Engineer: The target is a DUF2325 domain-containing protein from Bacillota: MSIVLVGGHDRMQDEYKQICCKRGHRVKIYTQMPARFDKVIGNPDGIVLFTGTVSHKMILTALREAKKKKISVFRSHTSSANSLEELLTKMEGTTNGTVCPS

The starting design is a 79-residue minibinder: SNQRRKERILRRLQRLYNRNRGIFDEPEDEPTLEAFRQPIEYLENDTGEVTEQLVRIYQNGLRFLQRVVRKKRRELGLQ

Predicted structure:
Amino acid sequence: MSIVLVGGHDRMQDEYKQICCKRGHRVKIYTQMPARFDKVIGNPDGIVLFTGTVSHKMILTALREAKKKKISVFRSHTSSANSLEELLTKMEGTTNGTVCPS
Amino acid sequence: SNQRRKERILRRLQRLYNRNRGIFDEPEDEPTLEAFRQPIEYLENDTGEVTEQLVRIYQNGLRFLQRVVRKKRRELGLQ
Repeated sequence: MSIVLVGGHDRMQDEYKQICCKRGHRVKIYTQMPARFDKVIGNPDGIVLFTGTVSHKMILTALREAKKKKISVFRSHTSSANSLEELLTKMEGTTNGTVCPS
Repeated sequence: SNQRRKERILRRLQRLYNRNRGIFDEPEDEPTLEAFRQPIEYLENDTGEVTEQLVRIYQNGLRFLQRVVRKKRRELGLQ
């Protein structure tokens, strides 16, 4: 899947990328608000939003783009490697086929 | 103390949201309402140590959301 990761710590970017790549995802990481963030978000399959480390302007911009483009948002206040793993598991669970129970 | 600062920020966010949520009544406004609710829900449920960084982030967030409200009210011709 293509993922936009918003927030987190600058020092964790390589680890975030390794976690996503190991699970078969492409990721673009924005730990600080870039110019034209509303445009650079693009149309990923999902947005990971680490709310504890980013400005509320960045949060609002991400939420607006997600609503407009119908992109699922997965939020965590904490931005640890474990937090990312948990959000990716949830994101992957929403895209996996459901076994018919009957 | 940082705990008292956090409580003041929460009360101001709650008041700002409760007084103004009604002006955000278009479908394109839903992300703004969510951006209000996120910090309120976090601060209501946070039991951890209140750091200076937490206070700074949420104080800046309050100022930002106040600007968002002022812009919307201006667009609607309100005070």

Where do they meet?

Analyst: The site spans a target helix carrying His56, Lys57, Ile59, Leu60, Leu63, Arg64 and Lys67, a strand carrying Arg75, and loops carrying Thr51 through Val54 and His77. The binder faces it with Glu30, Pro31, Glu34, Ala35, Gln38, Pro39 and Tyr42 from its second helix, and Tyr58 and Phe64 from its third. All structures and binding effects here are predicted, not measured.

Engineer: What happens with the binder edit Pro31 to Glu?

Analyst: Predicted affinity falls sharply. Pro31 rests against the target's Leu63, Arg64 and Lys67, whereas the glutamate design cannot be placed reliably. An acid looks suited to those basic neighbours, but the compact, rigid ring may matter more. The start remains the running best.

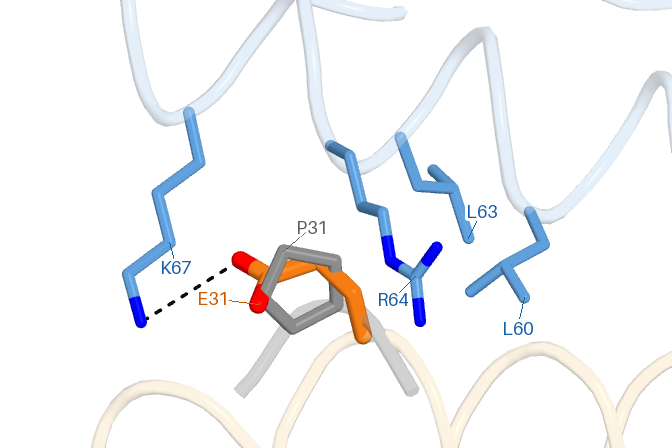
Pro31 to Glu near target Leu63, Arg64 and Lys67, with the old side chain gray, the new one orange and target residues blue. The close-ups each come from a single predicted structure, whose polar contacts are dashed; the text counts only contacts that most of the models share.

Engineer: And Ile57 to Lys, in the binder's third helix?

Analyst: This design is predicted to bind far better and becomes the running best. Isoleucine only grazes the target's Gly52, Val54 and His56. Lysine lies against Gly52 and hydrogen-bonds to the backbone of Thr51 and Val54, so its amine probably satisfies loop carbonyls as a hydrocarbon cannot. Binder Tyr58 also gains a hydrogen bond to target His77.

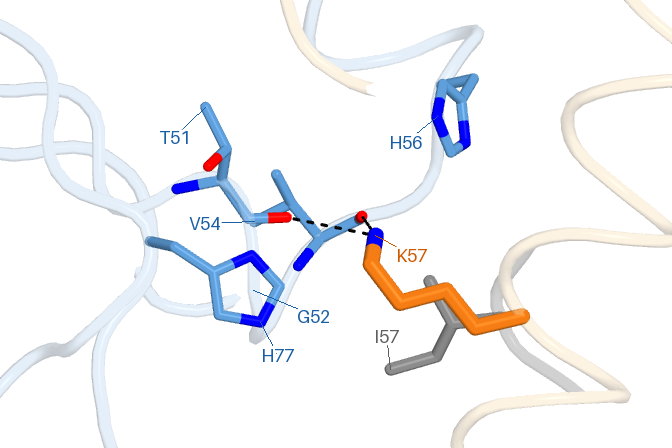
Ile57 to Lys beside target Thr51, Gly52 and Val54.

Engineer: Keeping Lys57, what about Pro27 to Tyr with Pro31 to Glu?

Analyst: That design is predicted to bind far worse. Position 27, in the second helix, loses its faint contact with target Lys67. Glu31 keeps proline's partners and adds a salt bridge to Lys67, and nearby binder residues gain polar contacts, though Tyr58 loses its hydrogen bond. These contacts don't explain so large a drop.

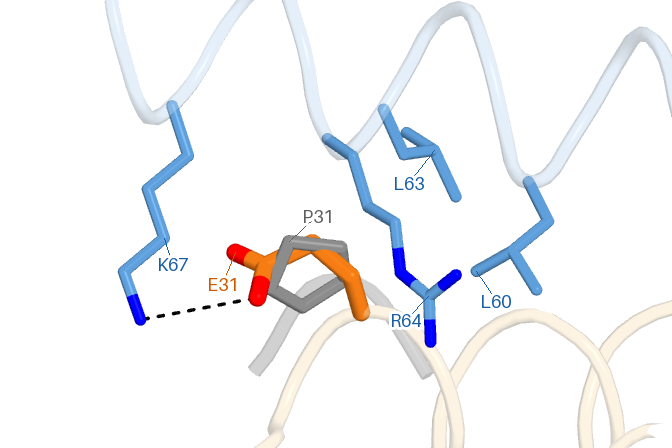
Pro31 to Glu among target Leu63, Arg64 and Lys67.

Engineer: How about Glu34 to Trp with Tyr42 to Asn?

Analyst: Predicted affinity falls steeply, and no dependable binding arrangement emerges. In the running best, Glu34 touches target Leu63 and forms a salt bridge with Arg75, while binder Tyr42 leans on target His77. Losing either the charge or that ring could be responsible.

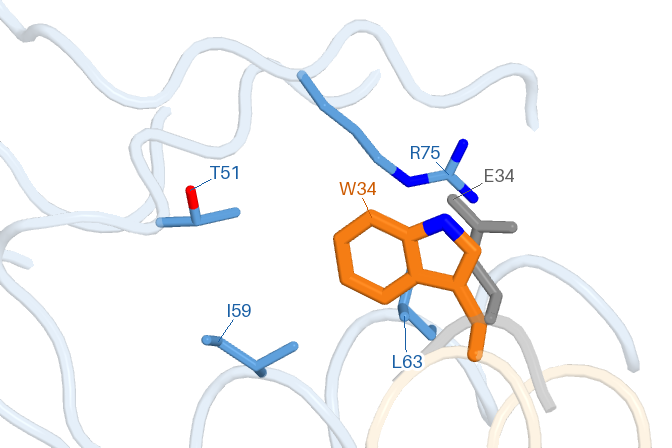
Glu34 to Trp near target Leu63 and Arg75.

Engineer: What do Ala35 to Gly and Tyr42 to Ser do?

Analyst: They lower predicted affinity greatly, leaving the binder's placement uncertain. The edits remove the methyl group that meets target Leu60 and the ring that meets His77. Glycine may also loosen the helix, but these effects cannot be separated.

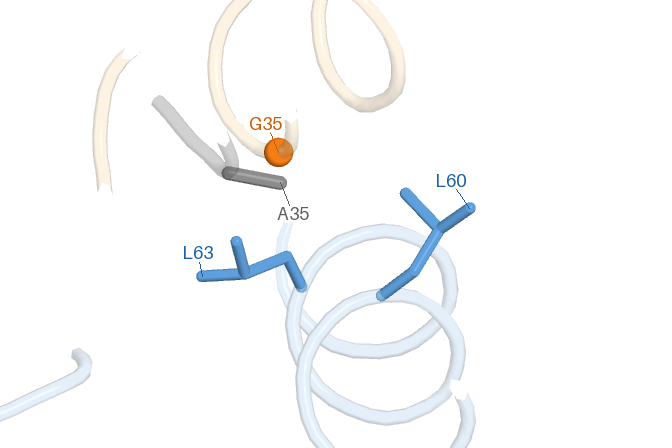
Ala35 to Gly beside target Leu60 and Leu63.

Engineer: And Pro31 to Glu with Lys57 to Arg?

Analyst: It is predicted to bind much worse, with no trustworthy complex. Both the proline against the target helix and the lysine bonded to the target loop are replaced. Since Glu31 alone is damaging in the starting design, it is the likelier cause.

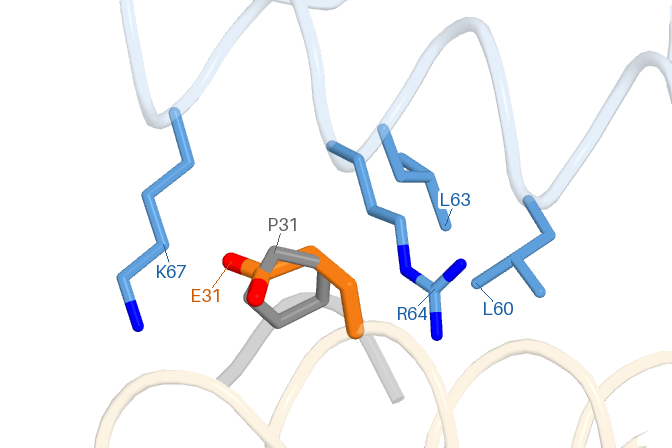
Pro31 to Glu facing target Leu63, Arg64 and Lys67.

Engineer: What about Thr32 to Ile, Gln38 to Met and Tyr42 to Leu, all in the second helix?

Analyst: Predicted affinity falls. Ile32 fits more closely than threonine against target Leu60 and Arg64. Met38 gives up glutamine's hydrogen bond to target Thr51 but touches Thr51, Leu63 and Arg75. Leu42 still meets target His77, although binder Tyr58 loses its bond there. The added nonpolar contact apparently fails to repay what is lost.

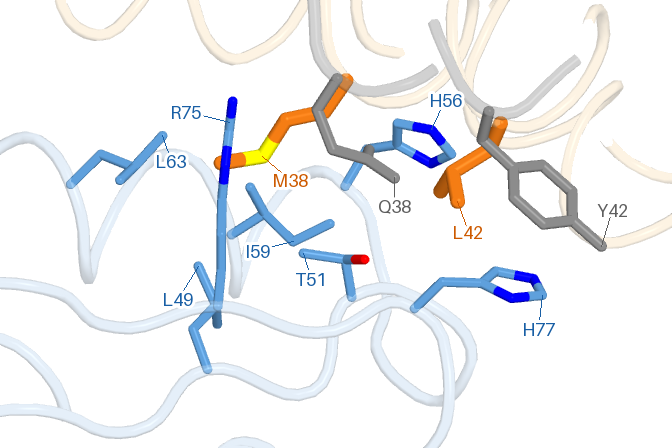
Gln38 to Met and Tyr42 to Leu near target Thr51, Leu63, Arg75 and His77.

Engineer: How does Tyr42 to Ile with Lys57 to Arg fare?

Analyst: The design is predicted to bind worse. Arg57 keeps lysine's backbone bonds and adds one to target Gly52. Ile42 still contacts target His77, but binder Tyr58 no longer bonds to it. A branched aliphatic group may suit that histidine less than a flat ring does.

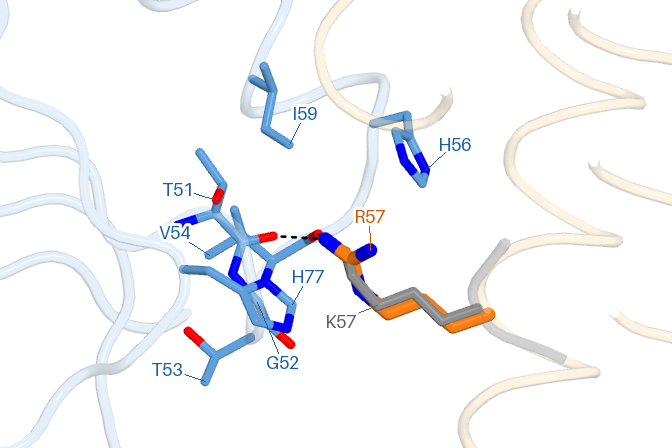
Lys57 to Arg beside target Thr51, Gly52 and Val54.

Engineer: What comes of Gln38 to Asn with Phe64 to Asp?

Analyst: Predicted affinity falls a long way, and the binder has no reliable position. Asparagine may be too short for glutamine's bond to target Thr51. Phe64 lies against the target's His56, Lys57 and Leu60, where a small acid would probably be costly to bury. Either edit could contribute.

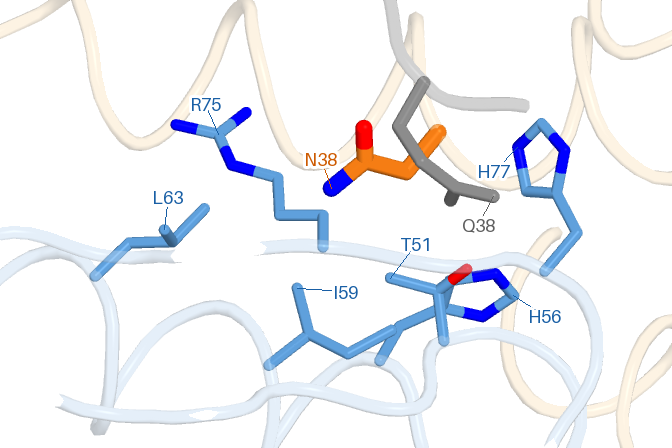
Gln38 to Asn near target Thr51, Ile59 and Arg75.

Engineer: What does Pro39 to Ala do alone?

Analyst: Predicted affinity falls. Proline sits against target His56, which the smaller alanine scarcely reaches. Alanine generally suits helices better, but in this setting the lost contact seems to count for more.

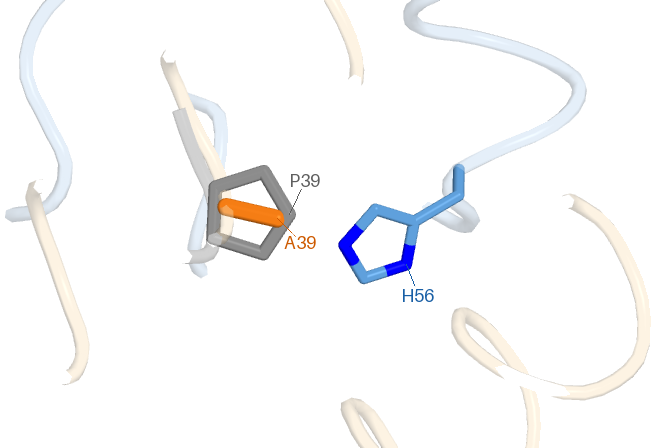
Pro39 to Ala next to target His56.

Engineer: And Tyr42 to Phe with Lys57 to Arg?

Analyst: Predicted affinity is about unchanged, so the running best stays. Phe42 preserves the contact with target His77, while binder Tyr58 loses its hydrogen bond. Arg57 bonds to the target backbone at Gly52 instead of Thr51 and Val54. This design differs from the Ile42 one only at position 42, suggesting that an aromatic ring serves better there than isoleucine.

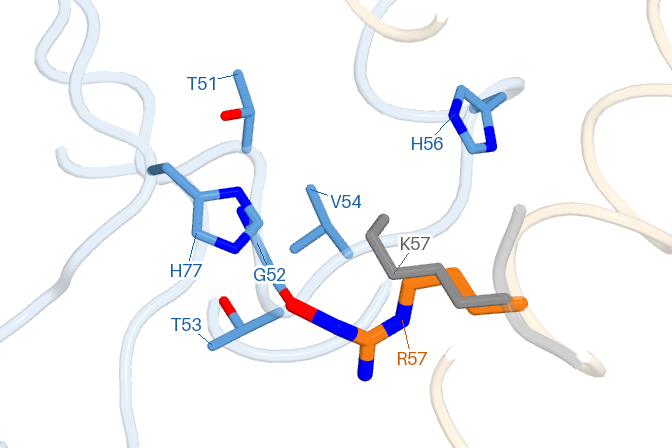
Lys57 to Arg alongside target Gly52 and Thr53.

Engineer: How about Glu34 to Arg, Lys57 to Asp and Tyr58 to Phe?

Analyst: This design is predicted to bind far worse and cannot be positioned with confidence. Arg34 would face the like charge of target Arg75, Asp57 cannot donate lysine's hydrogen bonds, and Phe58 lacks the hydroxyl for bonding to target His77. Each is a plausible cause.

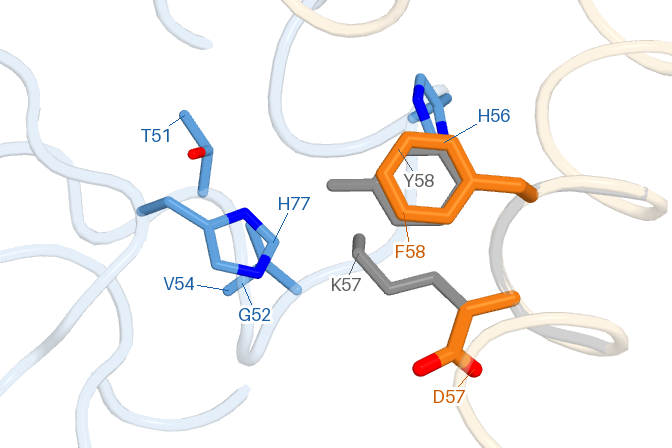
Lys57 to Asp and Tyr58 to Phe, laid onto the earlier design's pose, near target Thr51, Val54 and His77.

Engineer: What happens with Gln38 to Met and Tyr42 to Glu?

Analyst: Predicted affinity rises, and both edits join Lys57 in the running best. Met38 nestles against the target's Thr51, Ile59 and Arg75. Glu42 leaves target His77 and hydrogen-bonds to Thr51, while binder Tyr58 loses its bond to His77. Glutamate may make up for glutamine's lost bond, as Leu42 cannot in the earlier Met38 design.

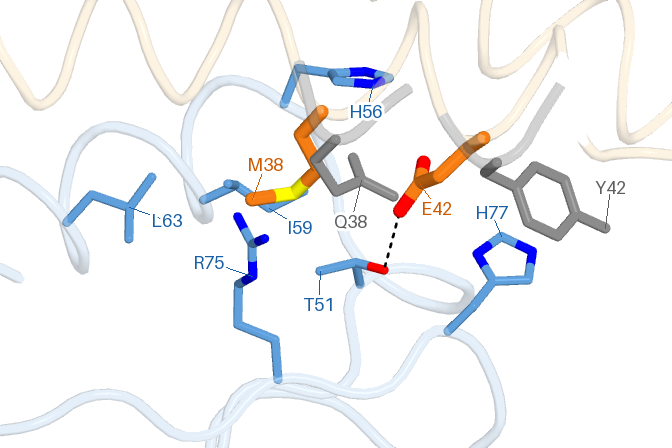
Gln38 to Met and Tyr42 to Glu near target Thr51, Ile59, Arg75 and His77.

Engineer: From there, what about Glu42 to Met with Val68 to Met?

Analyst: The result is predicted to bind much worse. Met68, in the third helix, settles against target Leu60, which valine only brushes. Met42 touches target His77 but drops the bond to Thr51. With methionine at both 38 and 42, that threonine may lack a polar partner, though Met68 could also be at fault.

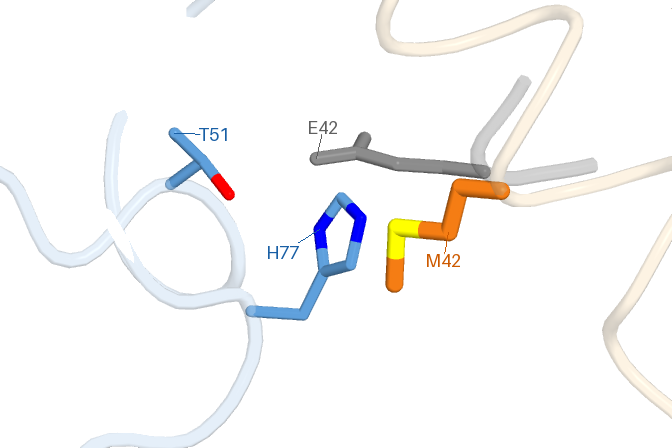
Glu42 to Met beside target Thr51 and His77.

Engineer: And Glu34 to Trp, Met38 to Tyr and Phe64 to Thr?

Analyst: Predicted affinity falls heavily, with no convincing complex. The edits remove the salt bridge to target Arg75, put a stiff ring where flexible methionine meets Ile59, and shrink the side chain covering Leu60. Crowding and lost contact may both play a part.

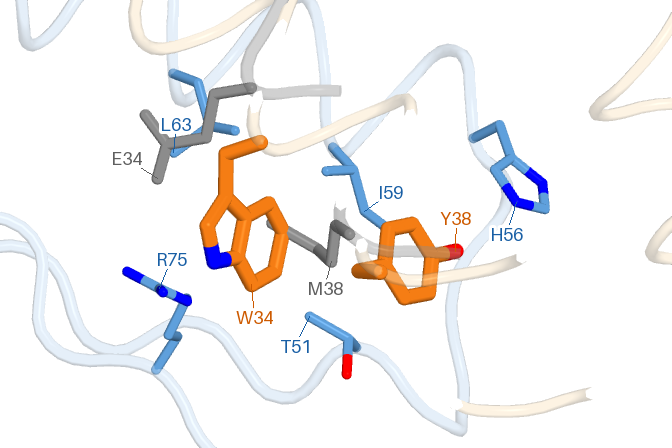
Met38 to Tyr and Glu34 to Trp near target Ile59, Leu63 and Arg75.

Engineer: How does Asp25 to Thr with Glu42 to Tyr fare?

Analyst: It is predicted to bind better and becomes the running best. Position 25, in a binder loop, has no lasting target contact either way. Tyr42 trades the bond to target Thr51 for contact with His77. Binder Tyr58 leaves target His56 and bonds to His77 again, while His56 gains a hydrogen bond to the backbone of binder Ala35 and contact with binder Leu65. These shifts may help, but neither edit can be credited alone.

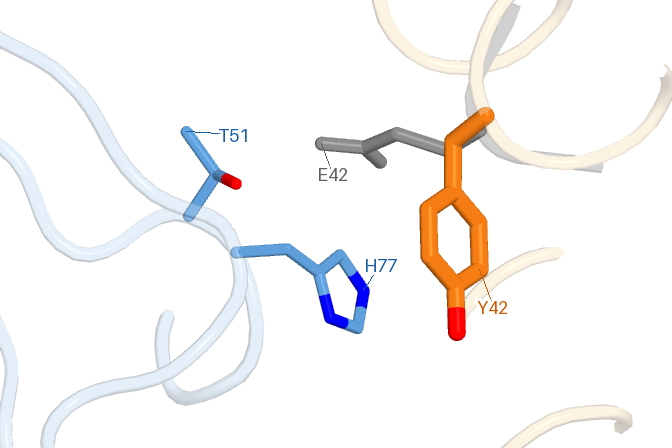
Glu42 to Tyr beside target Thr51 and His77.

Engineer: What about Pro31 to Gln, Met38 to Trp and Phe64 to His?

Analyst: Predicted affinity falls sharply, and the binder sits differently. Trp38 lies against the target's His56, Ile59 and Leu60, but Gln31 and His64 make no consistent contact. One large ring apparently cannot replace the grip of proline and phenylalanine on the target helix.

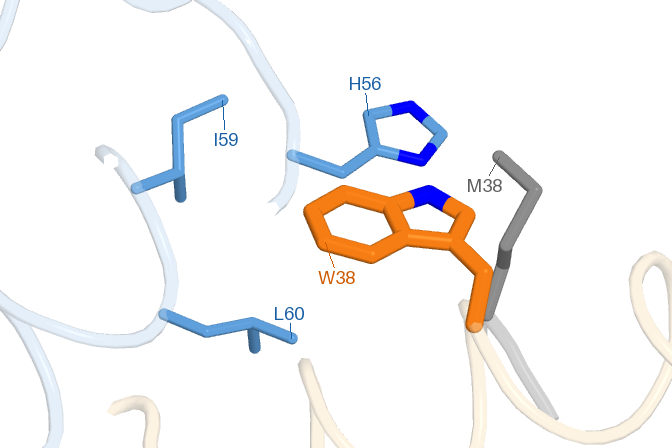
Met38 to Trp near target His56, Ile59 and Leu60, with the old binder laid onto the new pose.

Engineer: And Ala35 to Val, Pro39 to Ala and Tyr42 to Glu?

Analyst: Predicted affinity rises, making this the running best. Val35 loses the backbone bond to target His56 but presses against both His56 and Leu60, while Ala39 hardly reaches His56. Glu42 keeps contact with target His77 and hydrogen-bonds to it and Thr51. Binder Lys57 adds a backbone bond to target Gly52, and binder Tyr58 shifts from His77 to His56. Ala39 alone is unfavorable earlier, so valine or glutamate may compensate here.

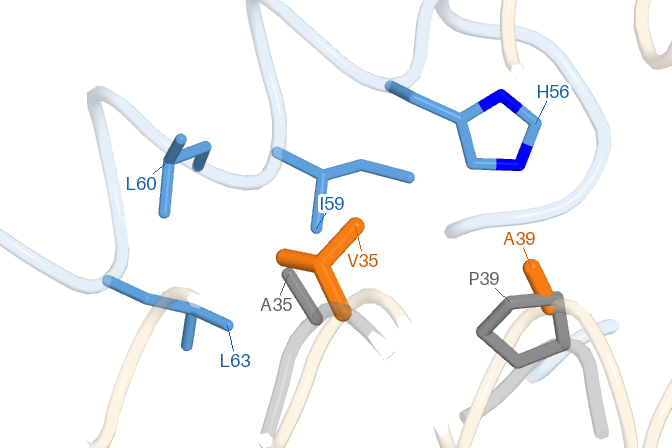
Ala35 to Val and Pro39 to Ala near target His56 and Leu60.

Engineer: Which design ranks highest overall?

Analyst: That last one, which is predicted to bind far better than the start, with a confidently modelled interface. It carries Asp25 to Thr, Ala35 to Val, Gln38 to Met, Pro39 to Ala, Tyr42 to Glu and Ile57 to Lys. Its sequence is: SNQRRKERILRRLQRLYNRNRGIFTEPEDEPTLEVFRMAIEELENDTGEVTEQLVRKYQNGLRFLQRVVRKKRRELGLQ

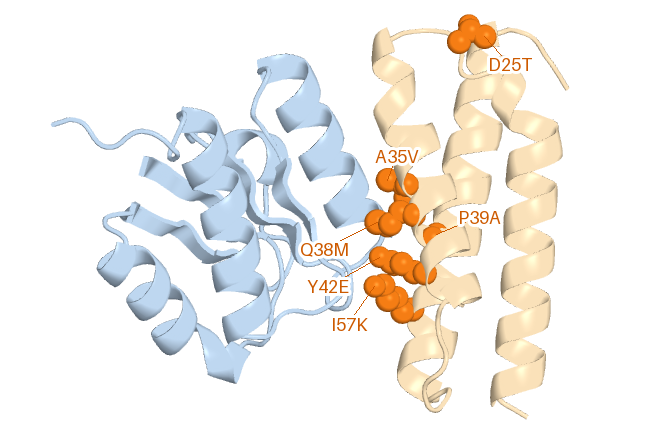
The final complex, with the target pale blue, the binder pale orange and side chains that differ from the start as orange spheres.

Engineer: What does this target want from a binder?

Analyst: The predictions favor a long hydrogen-bond donor at binder position 57, with lysine the best supported, reaching the backbone of the target loop around Gly52. They favor nonpolar contact along the target helix: Pro31 on Leu63, Val35 and Phe64 on His56 and Leu60, and Met38 on Ile59. Binder Glu34 pairs with target Arg75, and binder Tyr58 meets His56 or His77. Position 42 suits either an aromatic ring against target His77 or, alongside Met38, a glutamate bonding to Thr51.

They disfavor glutamate at binder position 31, despite the basic residues opposite. On the weaker evidence of combined edits, they also argue against losing the acid at 34, glycine at 35, bulky rings at 38, aliphatic or short polar side chains at 42, an acid at 57, and polar replacements for Phe64.